# Reading an antibody interface on a Moraxella atlantae deaminase

One aspartate, on a loop of a Moraxella atlantae deaminase, draws hydrogen bonds from four residues of the starting antibody Fv. Every structure and binding effect described here is predicted by computation, not measured.

Target: MNFMQYAYEVSKQSTCLKRRVGCVVVKDNIVISIGFNHGYDEVCHCDMNNKNPHVLHAEEMALKDIDSADSIYVTYKPCDKCMLIIQSKGIKNVYYK

Starting Fv: VH: QVQLVQSGAEVKKPGSSVKVSCKASGGTLSNLVISWVRQAPGQGLEWMGWIFAFLNIANYAQKFQGRVIITADESSNTAYMELNSLKSEDTAVYYCAKGPNPSLGGRSMHLHGYLDIWGQGTMVTVSS VL: DIVLTQTPLSLPVSLGDQASISCRSSQSLLRSSGNNYLHWYLQKPGQSPKLLIYKASNRFSGVPDRFSGSGSGTDFTLKISRVEAEDLGVYFCSQSGVHFPPTFGAGTKLELK

Co-folded model of the target and the binder:
């Protein structure tokens, strides 16, 4: 199974009905981390003390405690903020779609 | 609290295969990372591979690549480790163990962290 | 692969003694988050290993406070302030979450004199 296919399987864990995004982070041909977005349901499950809940992107979840990796596979094009995070981890190969 | 219960001891001939089961109780396997670790008699611990059960994503130590197959069956809440082409050097106690529970809400999901709950072990003896 | 070197390999003690076990990693286990991905397990005779300390210094649930872990980077220590009979067995350090594959030290046998 290729790594993009793994990212699609991870995306099935997302509770967002509009766009389910999955992400896998790879080092030395090993999946070392995964992430999926909390899109639509985060309003229902988010911190109600803050009326503007933070949406966690698949990439942010997957990269949180990662210092370096070789590649990242995402089922949807990363936004500009996520691209900066990916670059900050020294990840040279970014695959999406 | 999750508990991991393994299948019973097995005696095998060289060249055969063994499939050890690891059933989770007190929680669902579907959100767990399950590792397989073995210990030859009088020896230390050796990591064989892991699986993120609800994704069926498995990774193997290079030493076992091509001989080990790790799977999970969500309907029976059971993980499996199959080791093929057995040799006498494969005589060992085989453990399954779980990693920390992943959580929603932005925490990192590292697939090969520490092992907080271990099964009781399955002795596999390979002899002619 | 990351090599974890435990010293001593055998540690004879009397009950009530303090005990100290060292684990040295061939590469740093420190992440930029400040987490050290070094863990300690105890295997009592005839039993499966049990987690004692995770991420260098965090006691796992149910582990008595006489166990403490310290260290950072490449050098780590497990201490037992007052050894009890139930503490006897083999102690393993392990690294995971930084380098693949996960690896274990050779073990330190804590045994009565």
């Amino acid at each position: 199974m290729n790594f993009m296919q793994y990212a699609y399987e991870v995306s099935k864990q997302s509770t967002c009905l509009k766009r389910r995004v999955g992400c896998v982070v790879v080092k030395d041909n090993i999946v070392i981390s995964i992430g999926f977005n909390h899109g639509y349901d985060e309003v229902c499950h988010c911190d109600m003390n803050n009326k503007n809940p933070h949406v966690l992107h698949a990439e942010e979840m997957a990269l949180k405690d990662i210092d370096s990796a070789d590649s990242i596979y995402v089922t949807y094009k990363p936004c500009d903020k996520c691209m900066l995070i990916i670059q900050s981890k020294g990840i040279k190969n970014v695959y999406y779609k | 609290q999750v508990q991991l219960v393994q299948s019973g001891a097995e005696v095998k001939k060289p060249g055969s295969s063994v499939k050890v089961s690891c059933k989770a109780s007190g929680g669902t396997l579907s959100n767990l990372v399950i590792s397989w670790v073995r210990q030859a008699p009088g020896q230390g611990l050796e990591w064989m591979g892991w699986i993120f059960a609800f994704l069926n994503i498995a990774n193997y130590a290079q030493k076992f690549q091509g001989r080990v197959i790790i799977t999970a069956d969500e309907s029976s809440n059971t993980a499996y480790m199959e080791l093929n082409s057995l040799k006498s050097e494969d005589t060992a106690v085989y453990y399954c163990a779980k990693g920390p529970n992943p959580s929603l809400g932005g925490r990192s999901m590292h697939l090969h962290g520490y092992l907080d709950i271990w099964g009781q072990g399955t002795m596999v003896t390979v002899s002619s | 692969d990351i090599v974890l070197t435990q010293t001593p390999l055998s540690l004879p003690v009397s009950l009530g003694d303090q005990a100290s076990i060292s684990c040295r990693s061939s590469q740093s286990l420190l992440r930029s988050s400040g987490n050290n991905y070094l863990h300690w397990y105890l295997q009592k005779p005839g039993q499966s290993p049990k987690l004692l300390i995770y991420k260098a210094s965090n006691r796992f649930s149910g582990v008595p406070d006489r166990f403490s872990g310290s260290g950072s980077g490449t050098d780590f220590t497990l201490k037992i302030s007052r050894v009890e009979a139930e503490d006897l067995g083999v102690y393993f350090c392990s690294q995971s979450g930084v380098h693949f594959p996960p690896t274990f030290g050779a073990g330190t046998k804590l045994e009565l004199k």

That aspartate is D65. Light CDR-L1 meets it and D67, while heavy CDR-H2 and CDR-H3 cover the helix bearing Y6 and V10 and the strand from I30 to F36.

Numbering runs sequentially along each chain. Antibody residues are marked heavy or light; the rest are the target's. Each round edits the working design, the best so far, and is compared with it.

## Round 1

Problem: What does heavy S103→N/H110→N do in CDR-H3?

Solution: Predicted affinity holds steady, so the working design stays. Heavy 103 has no stable contact either way. Heavy H110 gives up its packing on D65 and I66, which appears dispensable.

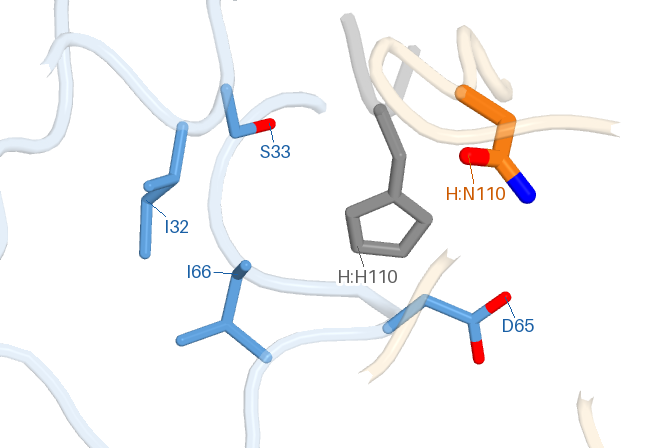
Heavy H110→N near D65 and I66, with the old side chain gray, the new one orange and target residues blue. Only one of the repeated predictions is pictured each time, with dashes for its possible hydrogen bonds; some don't hold up in repeat predictions, and the text doesn't count them.

## Round 2

Problem: How does heavy I57→S/G105→L/R107→N fare?

Solution: The predicted effect is neutral, and nothing is kept. The small heavy S57 retains Y6 but loses V31, while heavy L105 reaches Y40, perhaps compensating. Heavy 107 only grazes the target, before and after.

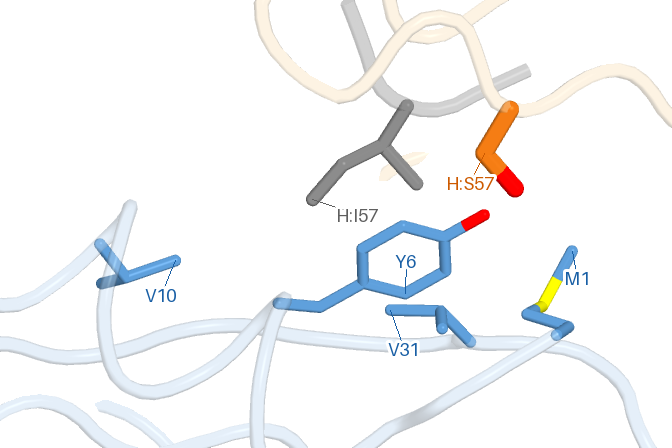
Heavy I57→S beside Y6, V10 and V31.

## Round 3

Problem: What follows when heavy G105→E/H110→D adds two acids?

Solution: The modelled interface is no better or worse, and both are dropped. Neither acid finds a partner. Packing on D65 and I66 goes, but heavy R107 gains L56 and heavy H112 hydrogen-bonds to the I32 backbone.

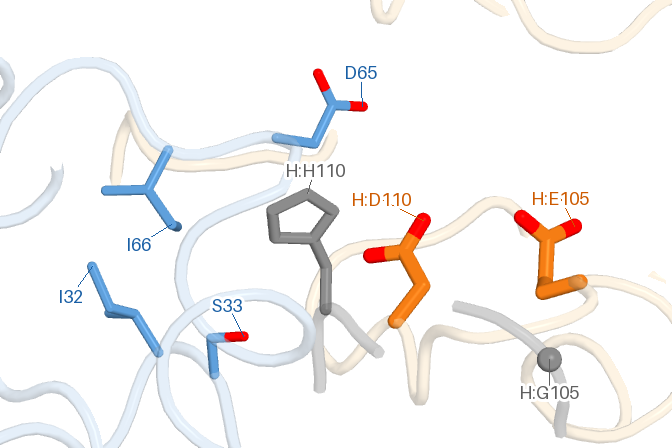
Heavy H110→D/G105→E, shown with I32, S33, D65 and I66.

## Round 4

Problem: What comes of the hydrophobic set heavy L55→I/L104→F/S108→L?

Solution: Predicted binding barely moves, leaving the working design as it is. Heavy I55 covers E9 and V10 as leucine does. Heavy 104 trades F36 and H38 for E42, and heavy 108 shifts from brushing M61 to resting on K64.

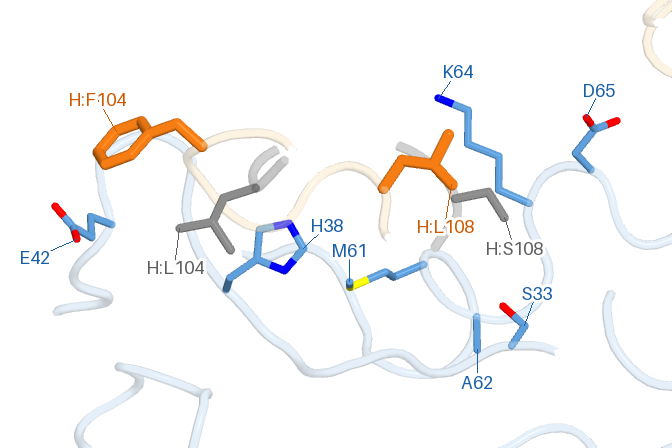
Heavy L104→F/S108→L among H38, E42, M61 and K64.

## Round 5

Problem: What is the effect of heavy L55→G/light S32→T?

Solution: Predicted affinity is about the same, and neither is adopted. Glycine surrenders the packing on E9 and V10. Light T32 preserves both hydrogen bonds to D67 and adds packing there, a possible offset.

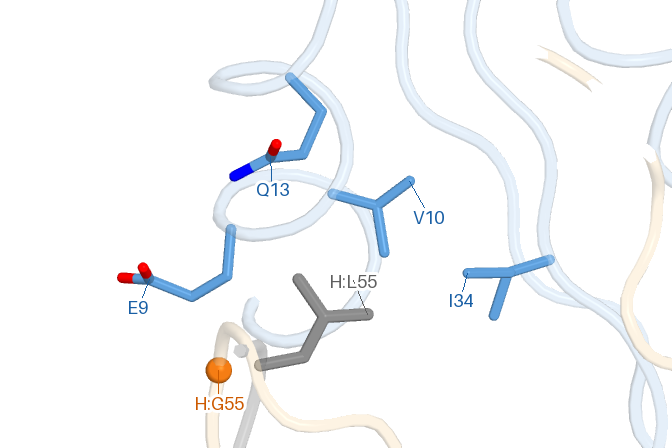
Heavy L55→G facing E9, V10 and Q13.

## Round 6

Problem: How do two leucines, heavy I57→L/S108→L, perform?

Solution: The modelled interface improves, and this becomes the working design. Heavy L57 lies against Y6 and V31, just like isoleucine, and heavy 108 merely brushes I34 instead of M61. These contacts do not explain the gain.

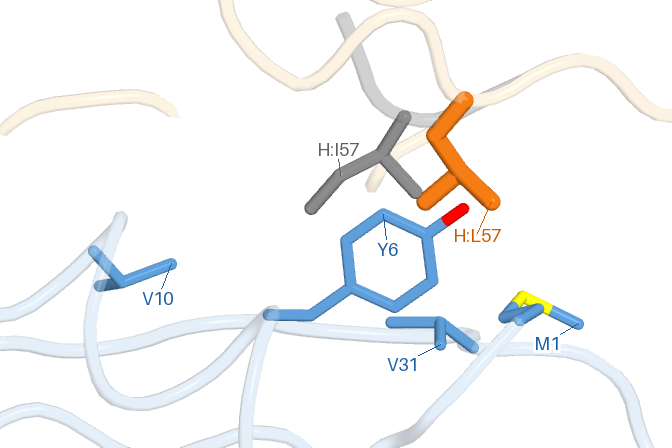
Heavy I57→L next to Y6, V10 and V31.

## Round 7

Problem: What happens with heavy F52→L/L104→F/light R31→L?

Solution: The trio is predicted to boost binding, and all three carry forward. Heavy F104 lies against F36 and H38, where the working design's leucine only skims H38. Light L31 forfeits a salt bridge to D67 but packs on both D65 and D67, while heavy L52 loosens contact with I34.

The broad ring may suit its aromatic neighbors, but it also appears in the neutral round 4, so credit cannot go to it alone.

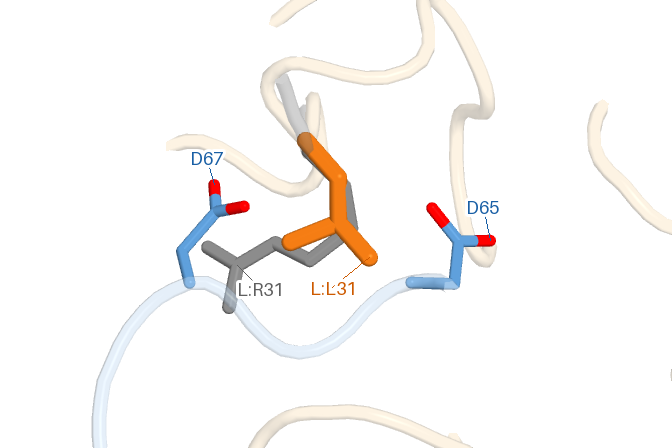
Light R31→L beside D65 and D67.

## Round 8

Problem: What if heavy F54→N/light Y37→Q replaces two rings with amides?

Solution: Predicted affinity decreases, and the pair is rejected. Heavy F54 covers V10, Q13 and I34, whereas asparagine hardly reaches Q13. Light Q37 loses tyrosine's hydrogen bond and packing with D65. Either loss could outweigh the new CDR-H3 contacts with K64 and F36.

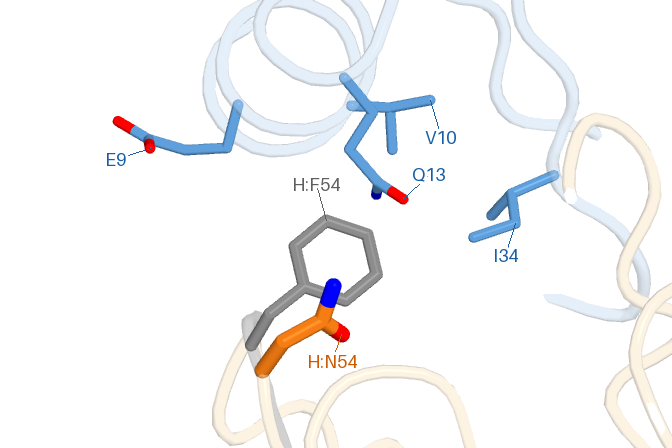
Heavy F54→N near V10, Q13 and I34.

## Round 9

Problem: How does the target respond to light S33→D/Y37→F?

Solution: The modelled interface deteriorates sharply, so the working design stands. Both edits remove a hydroxyl that bonds to D65, and light D33 sets a negative charge beside that acid. Light N35 loses its bond too, suggesting a network that fails together.

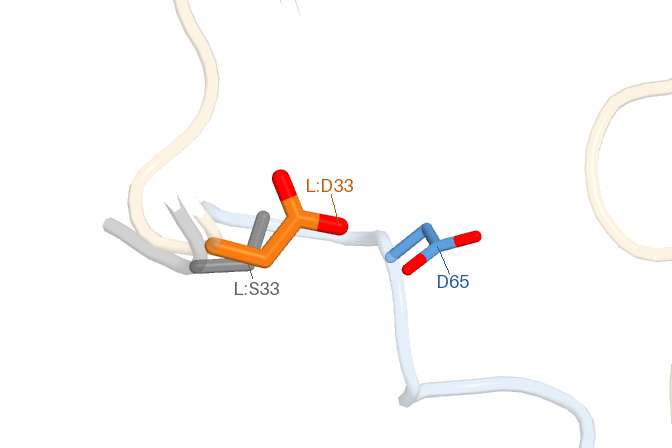
Light S33→D alongside D65.

## Round 10

Problem: What results from heavy L55→E/N59→G in CDR-H2?

Solution: The predicted effect is strongly negative, and both are discarded. Beforehand, heavy L55 rests on Y6, E9 and V10, and heavy N59 on I30. The edited antibody cannot be placed reliably, so repulsion between heavy E55 and E9 is only a guess.

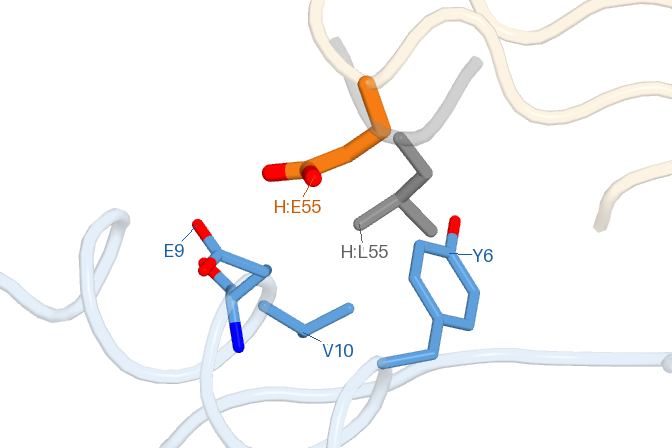
Heavy L55→E, shown with Y6, E9 and V10.

## Round 11

Problem: Where does heavy L57→R/light S32→T lead?

Solution: It is predicted to impair binding and is set aside. Heavy R57 keeps Y6 but leaves V31, reaching F3 and the N29 backbone. Light T32 behaves as in the neutral round 5, so suspicion falls on placing a long, charged side chain in a nonpolar spot.

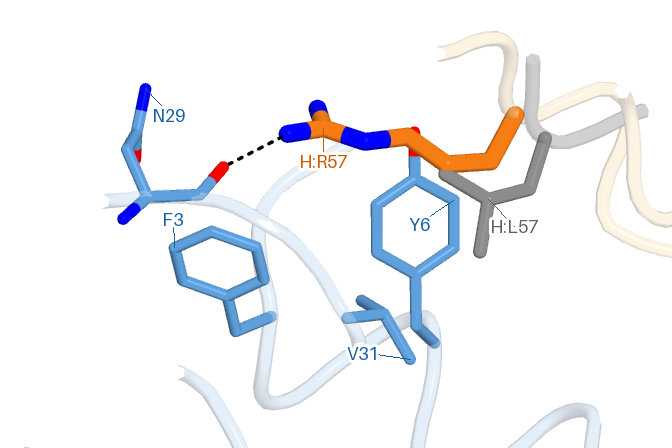
Heavy L57→R among F3, Y6, N29 and V31.

## Round 12

Problem: What does heavy L52→F/F104→L/light Y37→G, including two reversions, produce?

Solution: Predicted affinity decreases steeply, and none is retained. Heavy F52 regains I34, but heavy L104 lets go of F36 and H38. Light G37 has no side chain to offer D65, and light L31 also slips off it. Both regions may contribute.

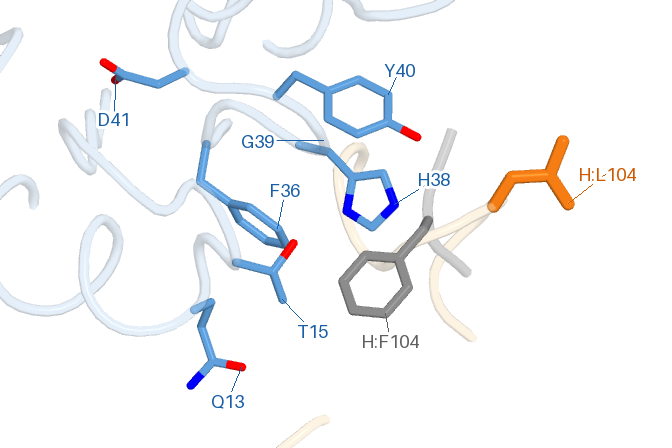
Heavy F104→L near F36, H38 and Y40.

## Round 13

Problem: What happens when heavy L57→Q/L111→E makes two leucines polar?

Solution: This is predicted to diminish binding greatly, so the leucines stay. Heavy Q57 only skims its former partners Y6 and V31. Heavy E111 abandons V31, I32 and S33, and the antibody shifts position. Burying a charge against this largely hydrophobic strand is probably costly.

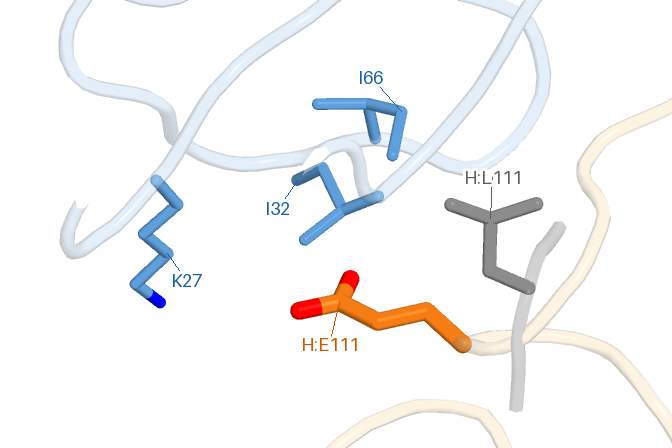
Heavy L111→E with K27, I32 and I66, the old binder overlaid on the new pose.

## Round 14

Problem: How does heavy L55→I/F104→Y/H110→L compare?

Solution: The predicted effect is negligible, and the working design remains. Heavy I55 keeps leucine's partners. Heavy Y104 loses F36 and H38, and heavy L110 loses D65 and a hydrogen bond to the K64 backbone. The contacts leave this tolerance unexplained.

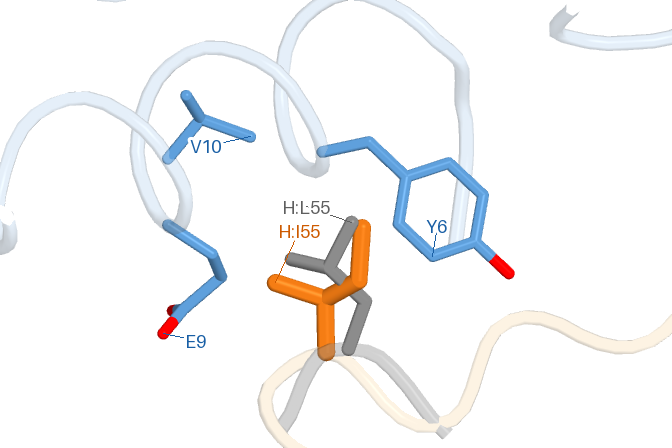
Heavy L55→I against Y6, E9 and V10.

## Round 15

Problem: What is the outcome of heavy L55→E/N59→Q?

Solution: The modelled interface deteriorates, and the edits are not kept. Heavy E55 hydrogen-bonds to Q13, and heavy Q59 retains I30 while bonding to the V31 backbone. However, heavy E55 loses Y6 and sits against the acidic E9, and heavy F54 loses I34, plausibly outweighing the new bonds.

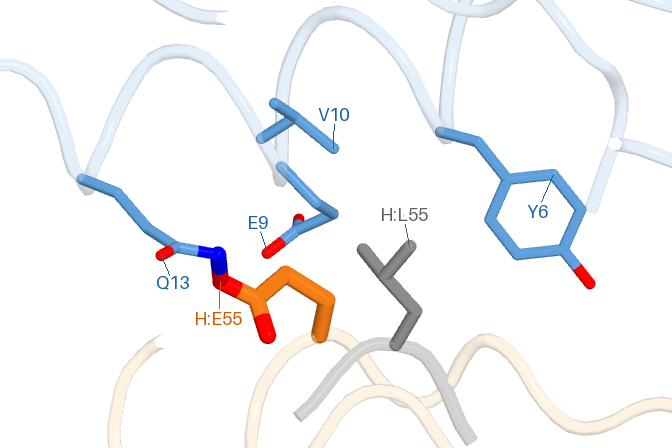
Heavy L55→E beside Y6, E9, V10 and Q13.

## What the target wants

The best design comes from round 7 and carries heavy F52→L/I57→L/L104→F/S108→L/light R31→L. It is predicted to bind far better than the start, with moderate confidence in the modelled interface.

Final Fv: VH: QVQLVQSGAEVKKPGSSVKVSCKASGGTLSNLVISWVRQAPGQGLEWMGWILAFLNLANYAQKFQGRVIITADESSNTAYMELNSLKSEDTAVYYCAKGPNPSFGGRLMHLHGYLDIWGQGTMVTVSS VL: DIVLTQTPLSLPVSLGDQASISCRSSQSLLLSSGNNYLHWYLQKPGQSPKLLIYKASNRFSGVPDRFSGSGSGTDFTLKISRVEAEDLGVYFCSQSGVHFPPTFGAGTKLELK

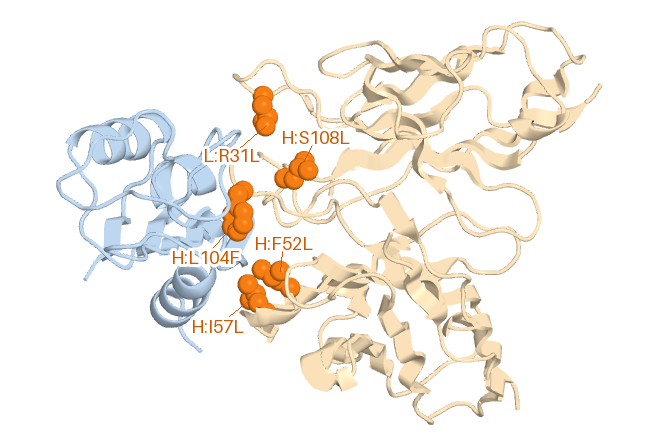
The final complex, with the target pale blue, the binder pale orange and side chains that differ from the start as orange spheres.

Although no edit is tested alone, the predictions favor neutral hydrogen-bond donors around D65: light S33, N35 and especially Y37, since every variant replacing it is predicted to bind worse. Serine or threonine at light 32 serves D67, and leucine at light 31 can stand in for the salt bridge.

They also favor nonpolar cover on the helix and strand: heavy F54 over V10 and I34, heavy L57 on Y6 and V31, and heavy L111 along V31 to S33. Heavy F104 suits F36 and H38, though that contact can be spared, and heavy 110 tolerates varied side chains.

Avoid acids at light 33 and heavy 55, which face the target's own acids, as well as charge at heavy 111 and long polar side chains at heavy 57.